# Designing a minibinder against RimM, trial by trial

The target is ribosome maturation factor RimM from bacteria, a protein that helps assemble the small ribosomal subunit; the sequence used here may be one domain of it. The binder is a 63-residue minibinder built from three helices. Everything below is computed, not measured: the structures are models, and each verdict on binding is a prediction resting on how good the modelled interface looks.

Target sequence: MRGPVAPMKLLLMGVVGKPHGLDGGCFVRPFNPDSPLWREGMRFETLTADRVGPGEPDTVEGPGSGHLTVEAVGMGAKERLLCMFREVPGRDAVEALRGTYLAIPLDSLPPADPDEFFFHEVKGWAVVDPTGAPLGTVLRVVETYAELLEVRPTRGGPSVLVPVVESLVTEIDRAGERIVVDPPEGLFP

Starting design: MTSLEKLTKFVEYFHNNKIKVSEKDLDEAVVLANQVLRDEGEADEEIFSLVVYYLRIMLKLYQ

The predicted pose of the binder on its target:
Amino acid sequence: MRGPVAPMKLLLMGVVGKPHGLDGGCFVRPFNPDSPLWREGMRFETLTADRVGPGEPDTVEGPGSGHLTVEAVGMGAKERLLCMFREVPGRDAVEALRGTYLAIPLDSLPPADPDEFFFHEVKGWAVVDPTGAPLGTVLRVVETYAELLEVRPTRGGPSVLVPVVESLVTEIDRAGERIVVDPPEGLFP
Amino acid sequence: MTSLEKLTKFVEYFHNNKIKVSEKDLDEAVVLANQVLRDEGEADEEIFSLVVYYLRIMLKLYQ
């Protein structure tokens, strides 16, 4: 322990859960799912469960025992994130990390990312086909390597996920607050 | 086969063999992914997350 300098404190950010998929994806239970710190390039310190204890306090004393760097993060269902970490190549590596806590030094908290404004902009926009016929309404944007629109179909039923790629999303009409989609057969009800 | 099993096998073919995804392949994956949501229900947290993950794989290979 350093004498006159206070111990470094780490803010707990989440906990690694089950493996997801084929190439090192994992569920993460976030302590603050709305935090903008859940983004590509974020470098977390890792802590084994014995360092945190059963109460899961907001902060623990550092340093951590290792690091994980976010390569990709997306929203899962309401209370889980899906994360890819640069250091985690496959499913077996995720299993070894289950229960590992992710943390960041309190003194290193970056400011909130201002670019999130675009994702809020398209929420509620109409989705139409190339003739202008209604397909649905944008519920939200799901962030992956490319954005996915979650669309509520005009005809009802479950949401439809539409990747924002030029072959599918042919126009973004900001003045009309509309997104034009040329859907393959069977995509919309 | 369930729609989820179909999607899983389709994505595994491209992922495991590092095969480039064409526009036609992406369209098929998107249709299958949304079929899974219709069949299994979008409220299932694990299924929704898995569908998004599979679409991410296909989008990465589409480039």

The site combines greasy strand residues with polar and mobile loops. The target's strands offer Val142, Leu148, Val160, Leu161 and Pro163, with Arg140 and Glu150 adding charge. Around them lie loop residues: Thr144, Tyr145 and Ala146; Pro158 and Ser159; Val165, Ser167 and Leu168; and the stretch from Pro184 to Leu187.

In the starting design, helices 2 and 3 of the binder do most of the work. Val30, Val31, Asn34, Leu37 and Arg38 on helix 2 face the target's Leu161 and Leu187 region. On helix 3, Phe48, Val52, Leu55 and Leu59 cover the strands, while Glu45, Glu46, Ser49 and Tyr53 reach a separate part of the target around Lys18 to Phe27 and Ala77. Each trial applies two substitutions to the best design so far.

## Trial 1: E23Y/Y62T

With E23Y and Y62T together, predicted affinity is lower, so the starting design remains the best so far. Binder residue 23, on helix 2, touches the target's Ser167 both as glutamate and as tyrosine. At position 62, near the end of helix 3, Tyr62 rests against the target's Val165, and Thr62 has no lasting contact. The binder's Val52 also loses the target's Leu148. Threonine is probably too small to replace the tyrosine ring, though the pair cannot be separated.

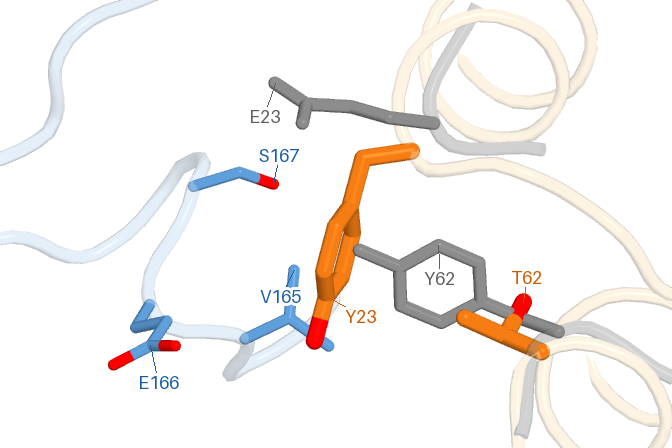
E23Y and Y62T beside the target's Val165, Glu166 and Ser167, with old side chains in gray, new ones in orange and target residues in blue. Dashes in these pictures mark polar contacts in a single prediction; the discussion ignores those that don't recur across predictions.

## Trial 2: N34Y/Y53D

N34Y and Y53D bring a large predicted loss, and neither is kept. In the starting design, Asn34 sits mid-helix 2 against the target's Val160, Leu161 and Leu187, and its side chain hydrogen-bonds to the backbone of Leu161. Tyr53, on helix 3, covers the target's His20, Gly21 and Leu22 and hydrogen-bonds to Asp23. The model finds no trustworthy placement for the variant, so its contacts cannot be compared. One plausible factor is that a small charged aspartate cannot replace tyrosine's broad aromatic surface.

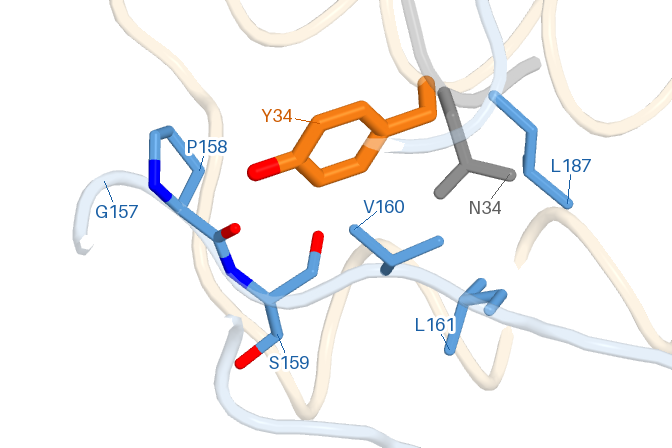
N34Y, with the variant laid onto the earlier design's pose, near the target's Gly157, Pro158, Ser159, Val160, Leu161 and Leu187.

## Trial 3: H15I/R56F

H15I and R56F give a predicted loss, and the best design so far is unchanged. His15 on helix 1 touches the target's Leu22; Ile15 does not. Arg56 on helix 3 lies along the target's Met84, Thr144 and Tyr145, and Phe56 keeps none of them. The whole binder shifts. Its Tyr53 gains the target's Tyr145, while Glu42 moves away from Glu150, a like charge, but also gives up Pro158 and a hydrogen bond to the backbone of Ser159. Phenylalanine lacks arginine's charge and reach, which may matter here, but the shift blurs any simple reading.

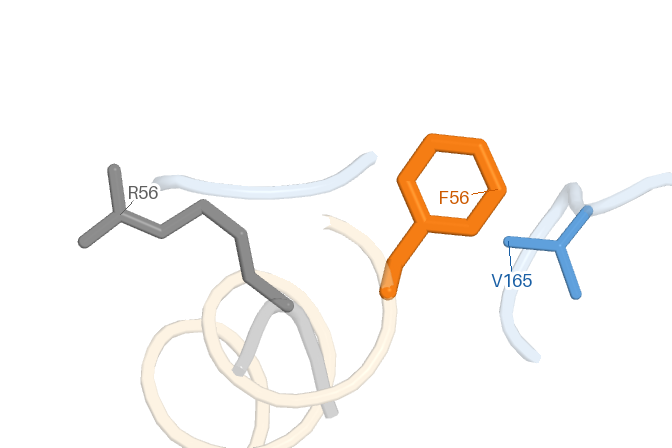
R56F, with the old binder laid onto the new pose, near the target's Val165.

## Trial 4: D27K/K60E

D27K and K60E produce a predicted gain, and both carry forward into the new best design so far. Asp27, on the outer part of helix 2, touches only the target's Pro184. Lys27 keeps that contact and adds Ser167 and Leu168. At position 60, late in helix 3, lysine and glutamate both lie against the target's Tyr145. The binder's Arg38 also gains a hydrogen bond to the backbone of Leu187. Lysine's longer chain probably explains the wider contact at position 27, but the gain belongs to the pair.

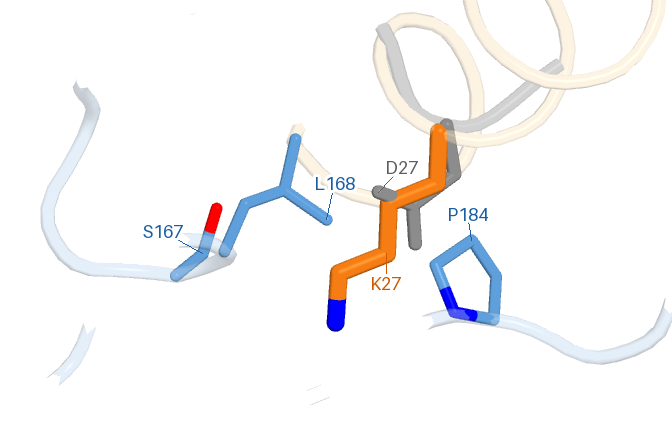
D27K beside the target's Ser167, Leu168 and Pro184.

## Trial 5: N34V/R56S

For N34V with R56S the predicted loss is large, and neither substitution is kept. Val34 still touches the target's Val160 and Leu187, but it loses Leu161 along with the hydrogen bond to that residue's backbone. Ser56 only grazes Thr144 and Tyr145, where Arg56 made firm contact. Valine's side chain cannot hydrogen-bond at all, so a polar need at position 34 probably goes unmet. How much of the loss comes from the shortened residue 56 is unknown.

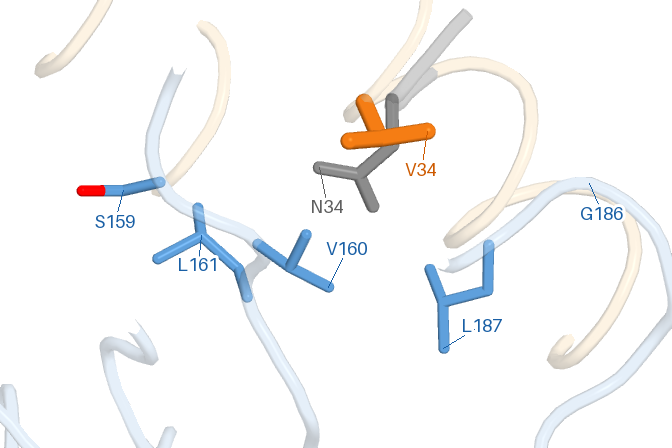
N34V beside the target's Ser159, Val160, Leu161, Gly186 and Leu187.

## Trial 6: R38Q/E60P

Predicted affinity is lower with R38Q and E60P, and the best design so far stands. Arg38 sits toward the end of helix 2, touching the target's Pro158 and hydrogen-bonding to the backbones of Gly186 and Leu187. Gln38 keeps the proline contact but neither hydrogen bond. Pro60 loses the target's Tyr145, which Glu60 had covered. Glutamine is shorter than arginine and uncharged, which may be why it fails to hold the loop.

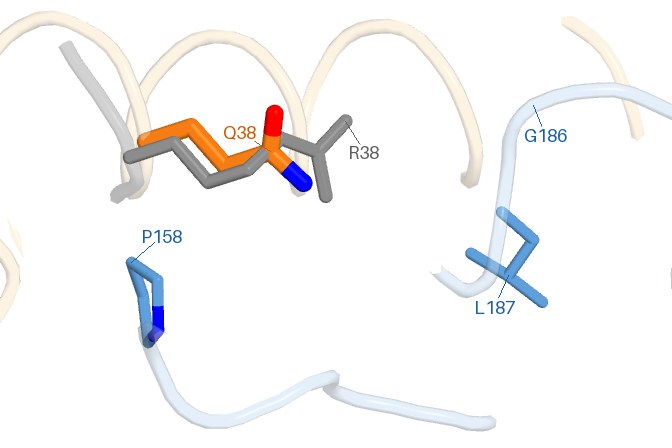
R38Q beside the target's Pro158, Gly186 and Leu187.

## Trial 7: K27R/V31A

K27R and V31A lead to a large predicted loss, so Lys27 and Val31 stay. Arg27 appears well placed: it hydrogen-bonds to the backbones of the target's Ser167 and Asp182 and still touches Leu168 and Pro184. Position 31, one helical turn along, fares differently. Val31 rests on Pro184, whereas Ala31 has only a faint contact with Leu187. The binder's Arg38 also loses its hydrogen bond to the backbone of Gly186. Alanine's small side chain may leave this greasy spot underfilled, and the new hydrogen bonds at position 27 do not make up for the overall loss.

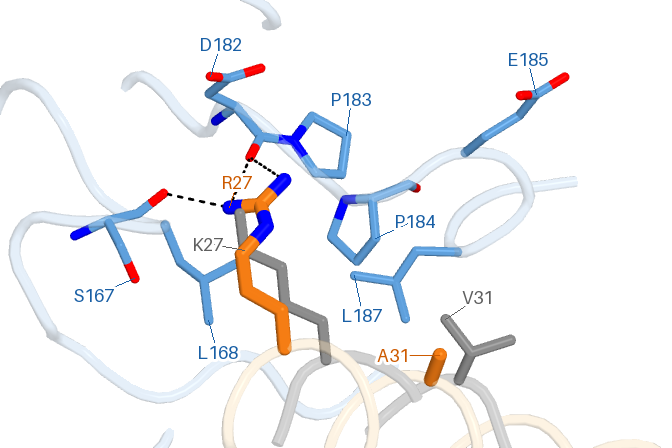
K27R and V31A beside the target's Ser167, Leu168, Asp182, Pro183, Pro184, Glu185 and Leu187.

## Trial 8: E45T/S49L

E45T and S49L together are predicted to cost a great deal of affinity, and neither carries forward. Both positions are on the early part of helix 3. Glu45 touches the target's Ala77, and Ser49 touches Phe27 and Gly76; Thr45 and Leu49 hold none of these. Farther along, the binder's Glu60 also lets go of Tyr145. Leucine is bulkier than serine and may not fit where serine did, but the contacts alone do not explain so large a drop.

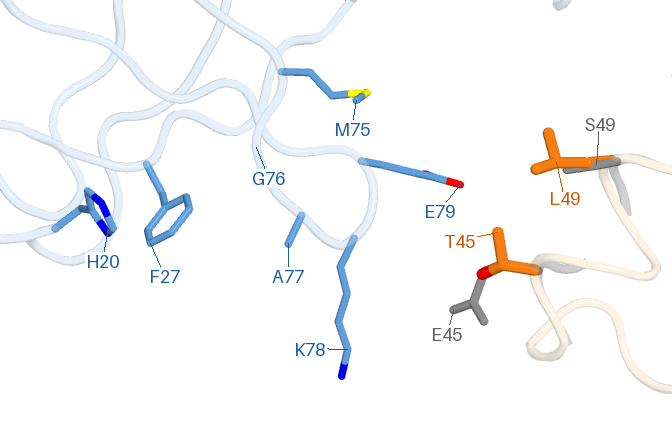
S49L and E45T near the target's His20, Phe27, Met75, Gly76, Ala77, Lys78 and Glu79.

## Trial 9: V30L/S49Y

V30L and S49Y yield a predicted loss, leaving the best design so far in place. Val30, in the middle of helix 2, touches the target's Pro163 and Leu187; Leu30 keeps Pro163 but exchanges Leu187 for Leu168. Tyr49 loses serine's contacts with Phe27 and Gly76. Elsewhere in the binder, Val31 gains Gly186, but Lys27 loses Ser167 and Leu55 loses Leu148. Tyrosine, like the leucine tried at position 49 before it, is much larger than serine, so bulk is a reasonable suspect there.

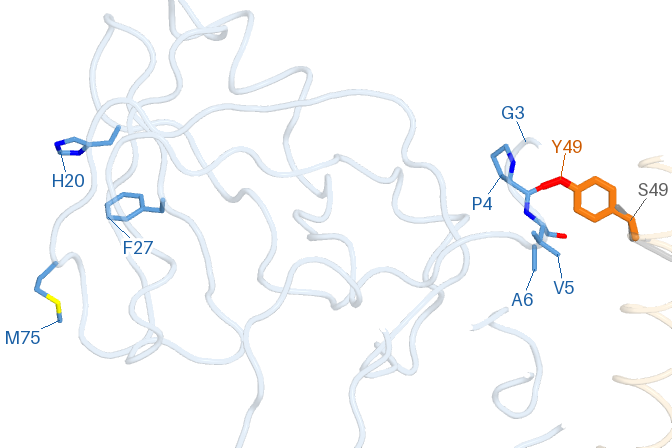
S49Y near the target's Gly3, Pro4, Val5, Ala6, His20, Phe27 and Met75.

## Trial 10: E23D/D44N

E23D and D44N give a predicted gain, and both join the best design so far. Near the start of helix 2, Glu23 merely rests against the target's Ser167, while Asp23 forms a hydrogen bond with it. Residue 44, in the loop between helices 2 and 3, has no lasting target contact as either aspartate or asparagine. The shorter acid may suit the distance to this serine better. The new hydrogen bond is the only visible change at the interface, but D44N could still contribute in a way the contacts do not show.

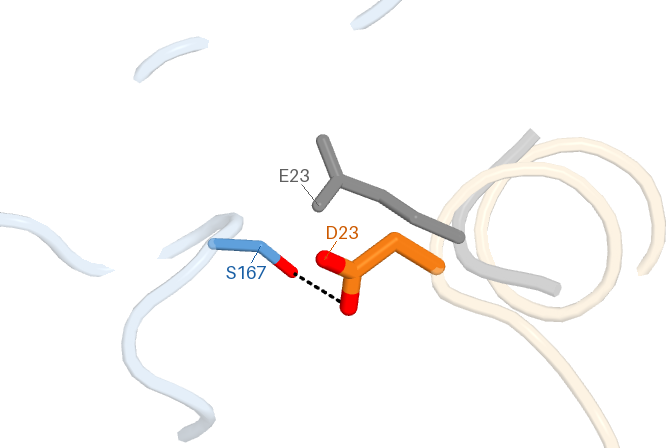
E23D beside the target's Ser167.

## Trial 11: D23N/E60S

With D23N and E60S, a loss is predicted, so Asp23 and Glu60 remain. Asn23 still touches the target's Ser167 but no longer hydrogen-bonds to it. Ser60 has no firm contact, where Glu60 lies against Tyr145. The binder's Phe48 picks up Val142, which does not offset the rest. Serine is probably too short to cover the tyrosine; the trial cannot say which of the two changes costs more.

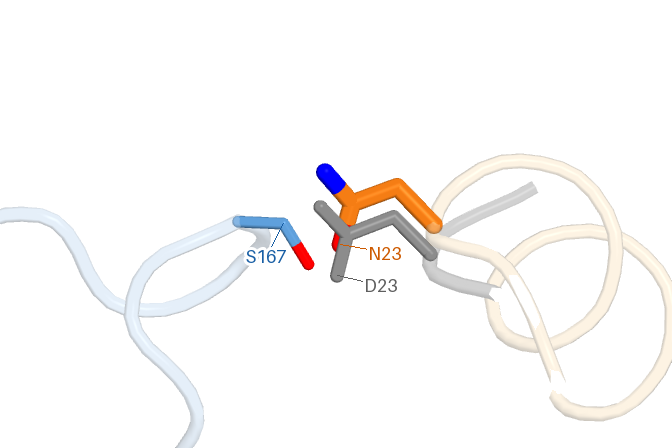
D23N beside the target's Ser167.

## Trial 12: F48I/V52I

F48I and V52I leave predicted affinity essentially unchanged, and the best design so far is retained without them. Both residues lie on the face of helix 3 that meets the strands. Phe48 touches the target's Glu150 and Leu161, and Ile48 loses both. Ile52 keeps valine's contacts with Val142 and Leu148 and adds Leu161. The slightly larger isoleucine at position 52 may compensate for the lost aromatic ring at 48.

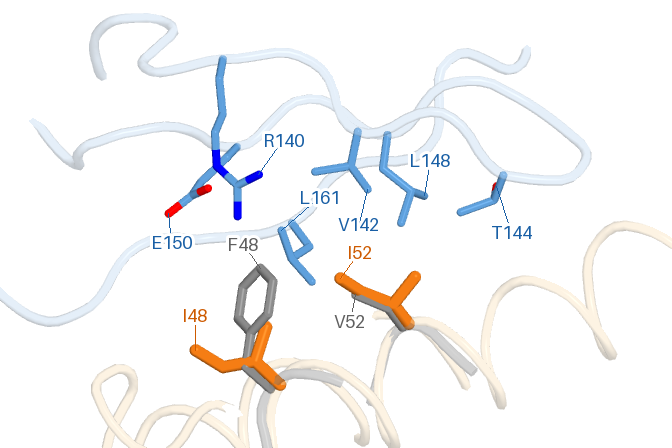
V52I and F48I beside the target's Arg140, Val142, Thr144, Leu148, Glu150 and Leu161.

## Trial 13: E42D/L59I

No real change is predicted for E42D with L59I, and neither is carried forward. In the loop after helix 2, Glu42 and Asp42 behave alike: each touches the target's Pro158, hydrogen-bonds to Ser159 and its backbone, and sits uncomfortably near the like charge of Glu150. On helix 3, Leu59 and Ile59 both cover Ala146 and Pro163. The binder's Arg56 gains contact with Tyr145. Both swaps preserve chemical character, which fits the flat result.

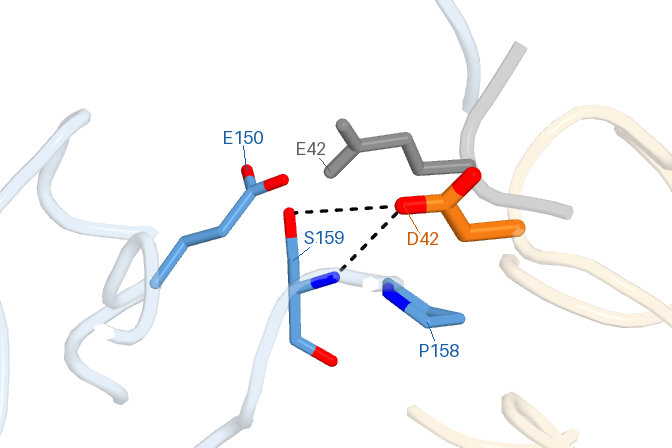
E42D beside the target's Glu150, Pro158 and Ser159.

## Trial 14: R38E/E45L

R38E and E45L bring a large predicted loss, and the binder settles in a different pose. The best design so far keeps Arg38 and Glu45. Glu38 still touches the target's Pro158 but loses arginine's hydrogen bonds to the backbones of Gly186 and Leu187. Leu45 finds new greasy contacts with Val142 and Leu161, where Glu45 had nothing lasting. Reversing the charge at position 38 probably suits this loop poorly, since it includes the target's own Glu185.

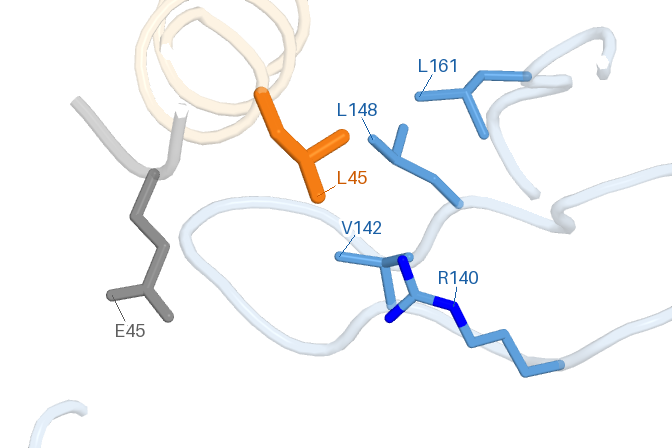
E45L, with the old binder laid onto the new pose, near the target's Arg140, Val142, Leu148 and Leu161.

## Trial 15: F14Y/A43G

F14Y and A43G are predicted to raise affinity, and both enter the new best design so far. Neither position, 14 on helix 1 or 43 in the loop before helix 3, has a lasting target contact before or after. The only listed change is a loss: the binder's Glu42 no longer touches Pro158. The contacts therefore do not explain the gain. An effect on the binder's own shape is possible, but nothing here shows it.

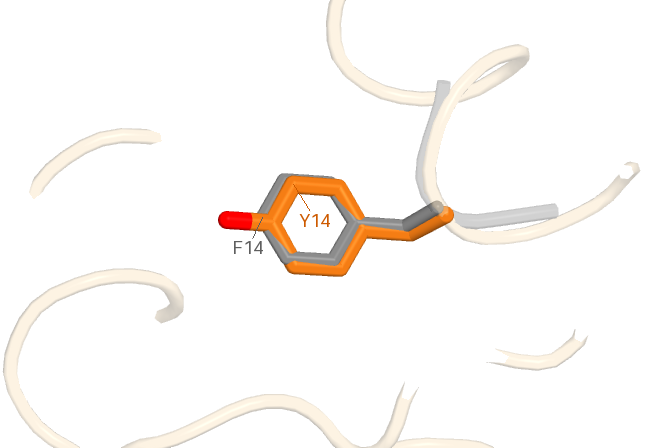
F14Y on helix 1, where no target residue is close enough to be drawn.

## Trial 16: L37I/L59N

L37I and L59N incur a large predicted loss, and both leucines stay. On helix 2, Ile37 keeps leucine's contact with the target's Leu161. On helix 3, Leu59 covers Ala146 and Pro163, whereas Asn59 only grazes Ala146 and Val165. The binder's Asn34 gains Leu161, but Asp23 loses its hydrogen bond to Ser167. A polar amide is probably a poor match for the greasy surface under position 59.

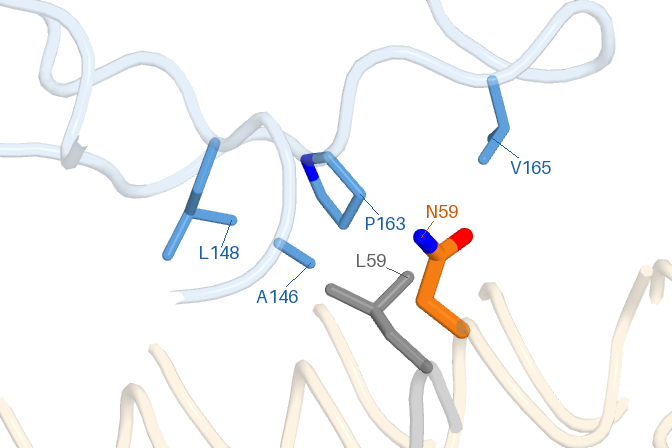
L59N beside the target's Ala146, Leu148, Pro163 and Val165.

## Trial 17: L26Y/V52F

Predicted affinity is far lower with L26Y and V52F, so the best design so far keeps Leu26 and Val52. Yet both new side chains gain contacts: Tyr26 adds Pro163 to leucine's Val165, and Phe52 adds Leu161 to Val142 and Leu148. The binder's Val31 and Asn34 also gain neighbors, while Val30 loses Leu187 and Phe48 loses both Glu150 and Leu161. The larger rings may crowd residues that were already well placed, although the contacts do not account for the size of the loss.

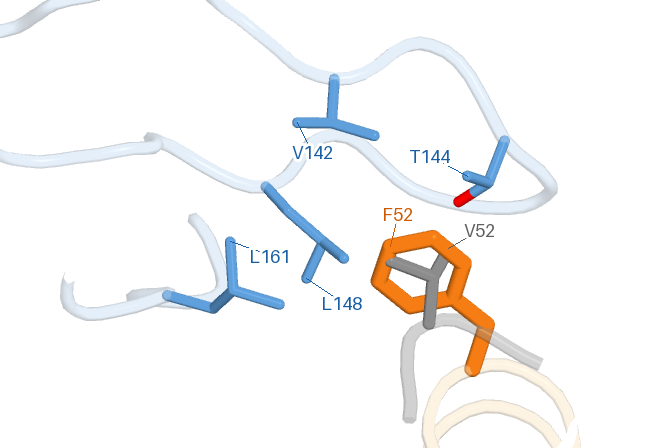
V52F beside the target's Val142, Thr144, Leu148 and Leu161.

## The overall best design

The best design overall is the one from trial 15. It differs from the start by F14Y, E23D, D27K, A43G, D44N and K60E, and its predicted affinity is far higher. The model places its interface with confidence.

Final design: MTSLEKLTKFVEYYHNNKIKVSDKDLKEAVVLANQVLRDEGEGNEEIFSLVVYYLRIMLELYQ

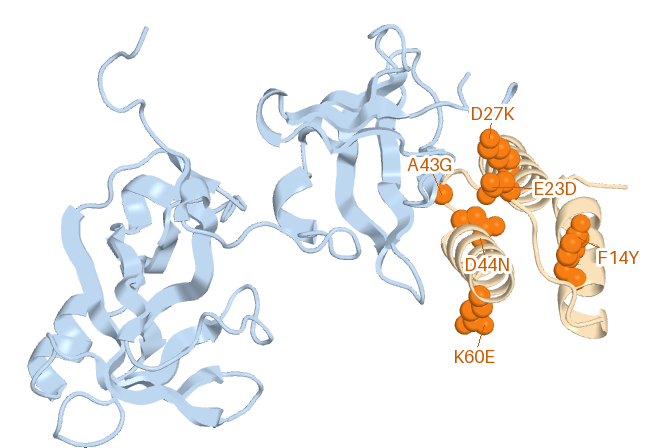
The whole final complex, with the target in pale blue, the binder in pale orange and the side chains that differ from the start as orange spheres.

## What this target wants from a binder

The predictions favor a greasy core with polar residues at its edges. Leu26, Val30, Val31, Leu37, Phe48, Val52, Leu55 and Leu59 supply the core against the target's strands and nearby loops. Position 59 appears to accept leucine or isoleucine, but asparagine there is part of a large loss. Position 52 seems to tolerate isoleucine; phenylalanine appears in a losing pair despite its extra contacts. Val31 looks better than alanine, again with a partner change in play.

Around the core, specific polar groups matter. Position 34 favors asparagine, which bonds to the backbone of Leu161; tyrosine and valine both occur in large losses. Position 38 favors arginine, which holds the backbones of Gly186 and Leu187, as neither glutamine nor glutamate does. Asp23 suits Ser167, and Lys27 spans Ser167 to Pro184. Arg56 and Glu60 cover Tyr145, and the replacements that weaken or lose that contact all sit in losing pairs.

What to avoid, then, is a polar side chain over the greasy strands, the loss of hydrogen bonds to the target's exposed backbone, and bulk added simply to gain contacts. Most of these lessons come from paired substitutions, so they are best treated as leads to test one at a time.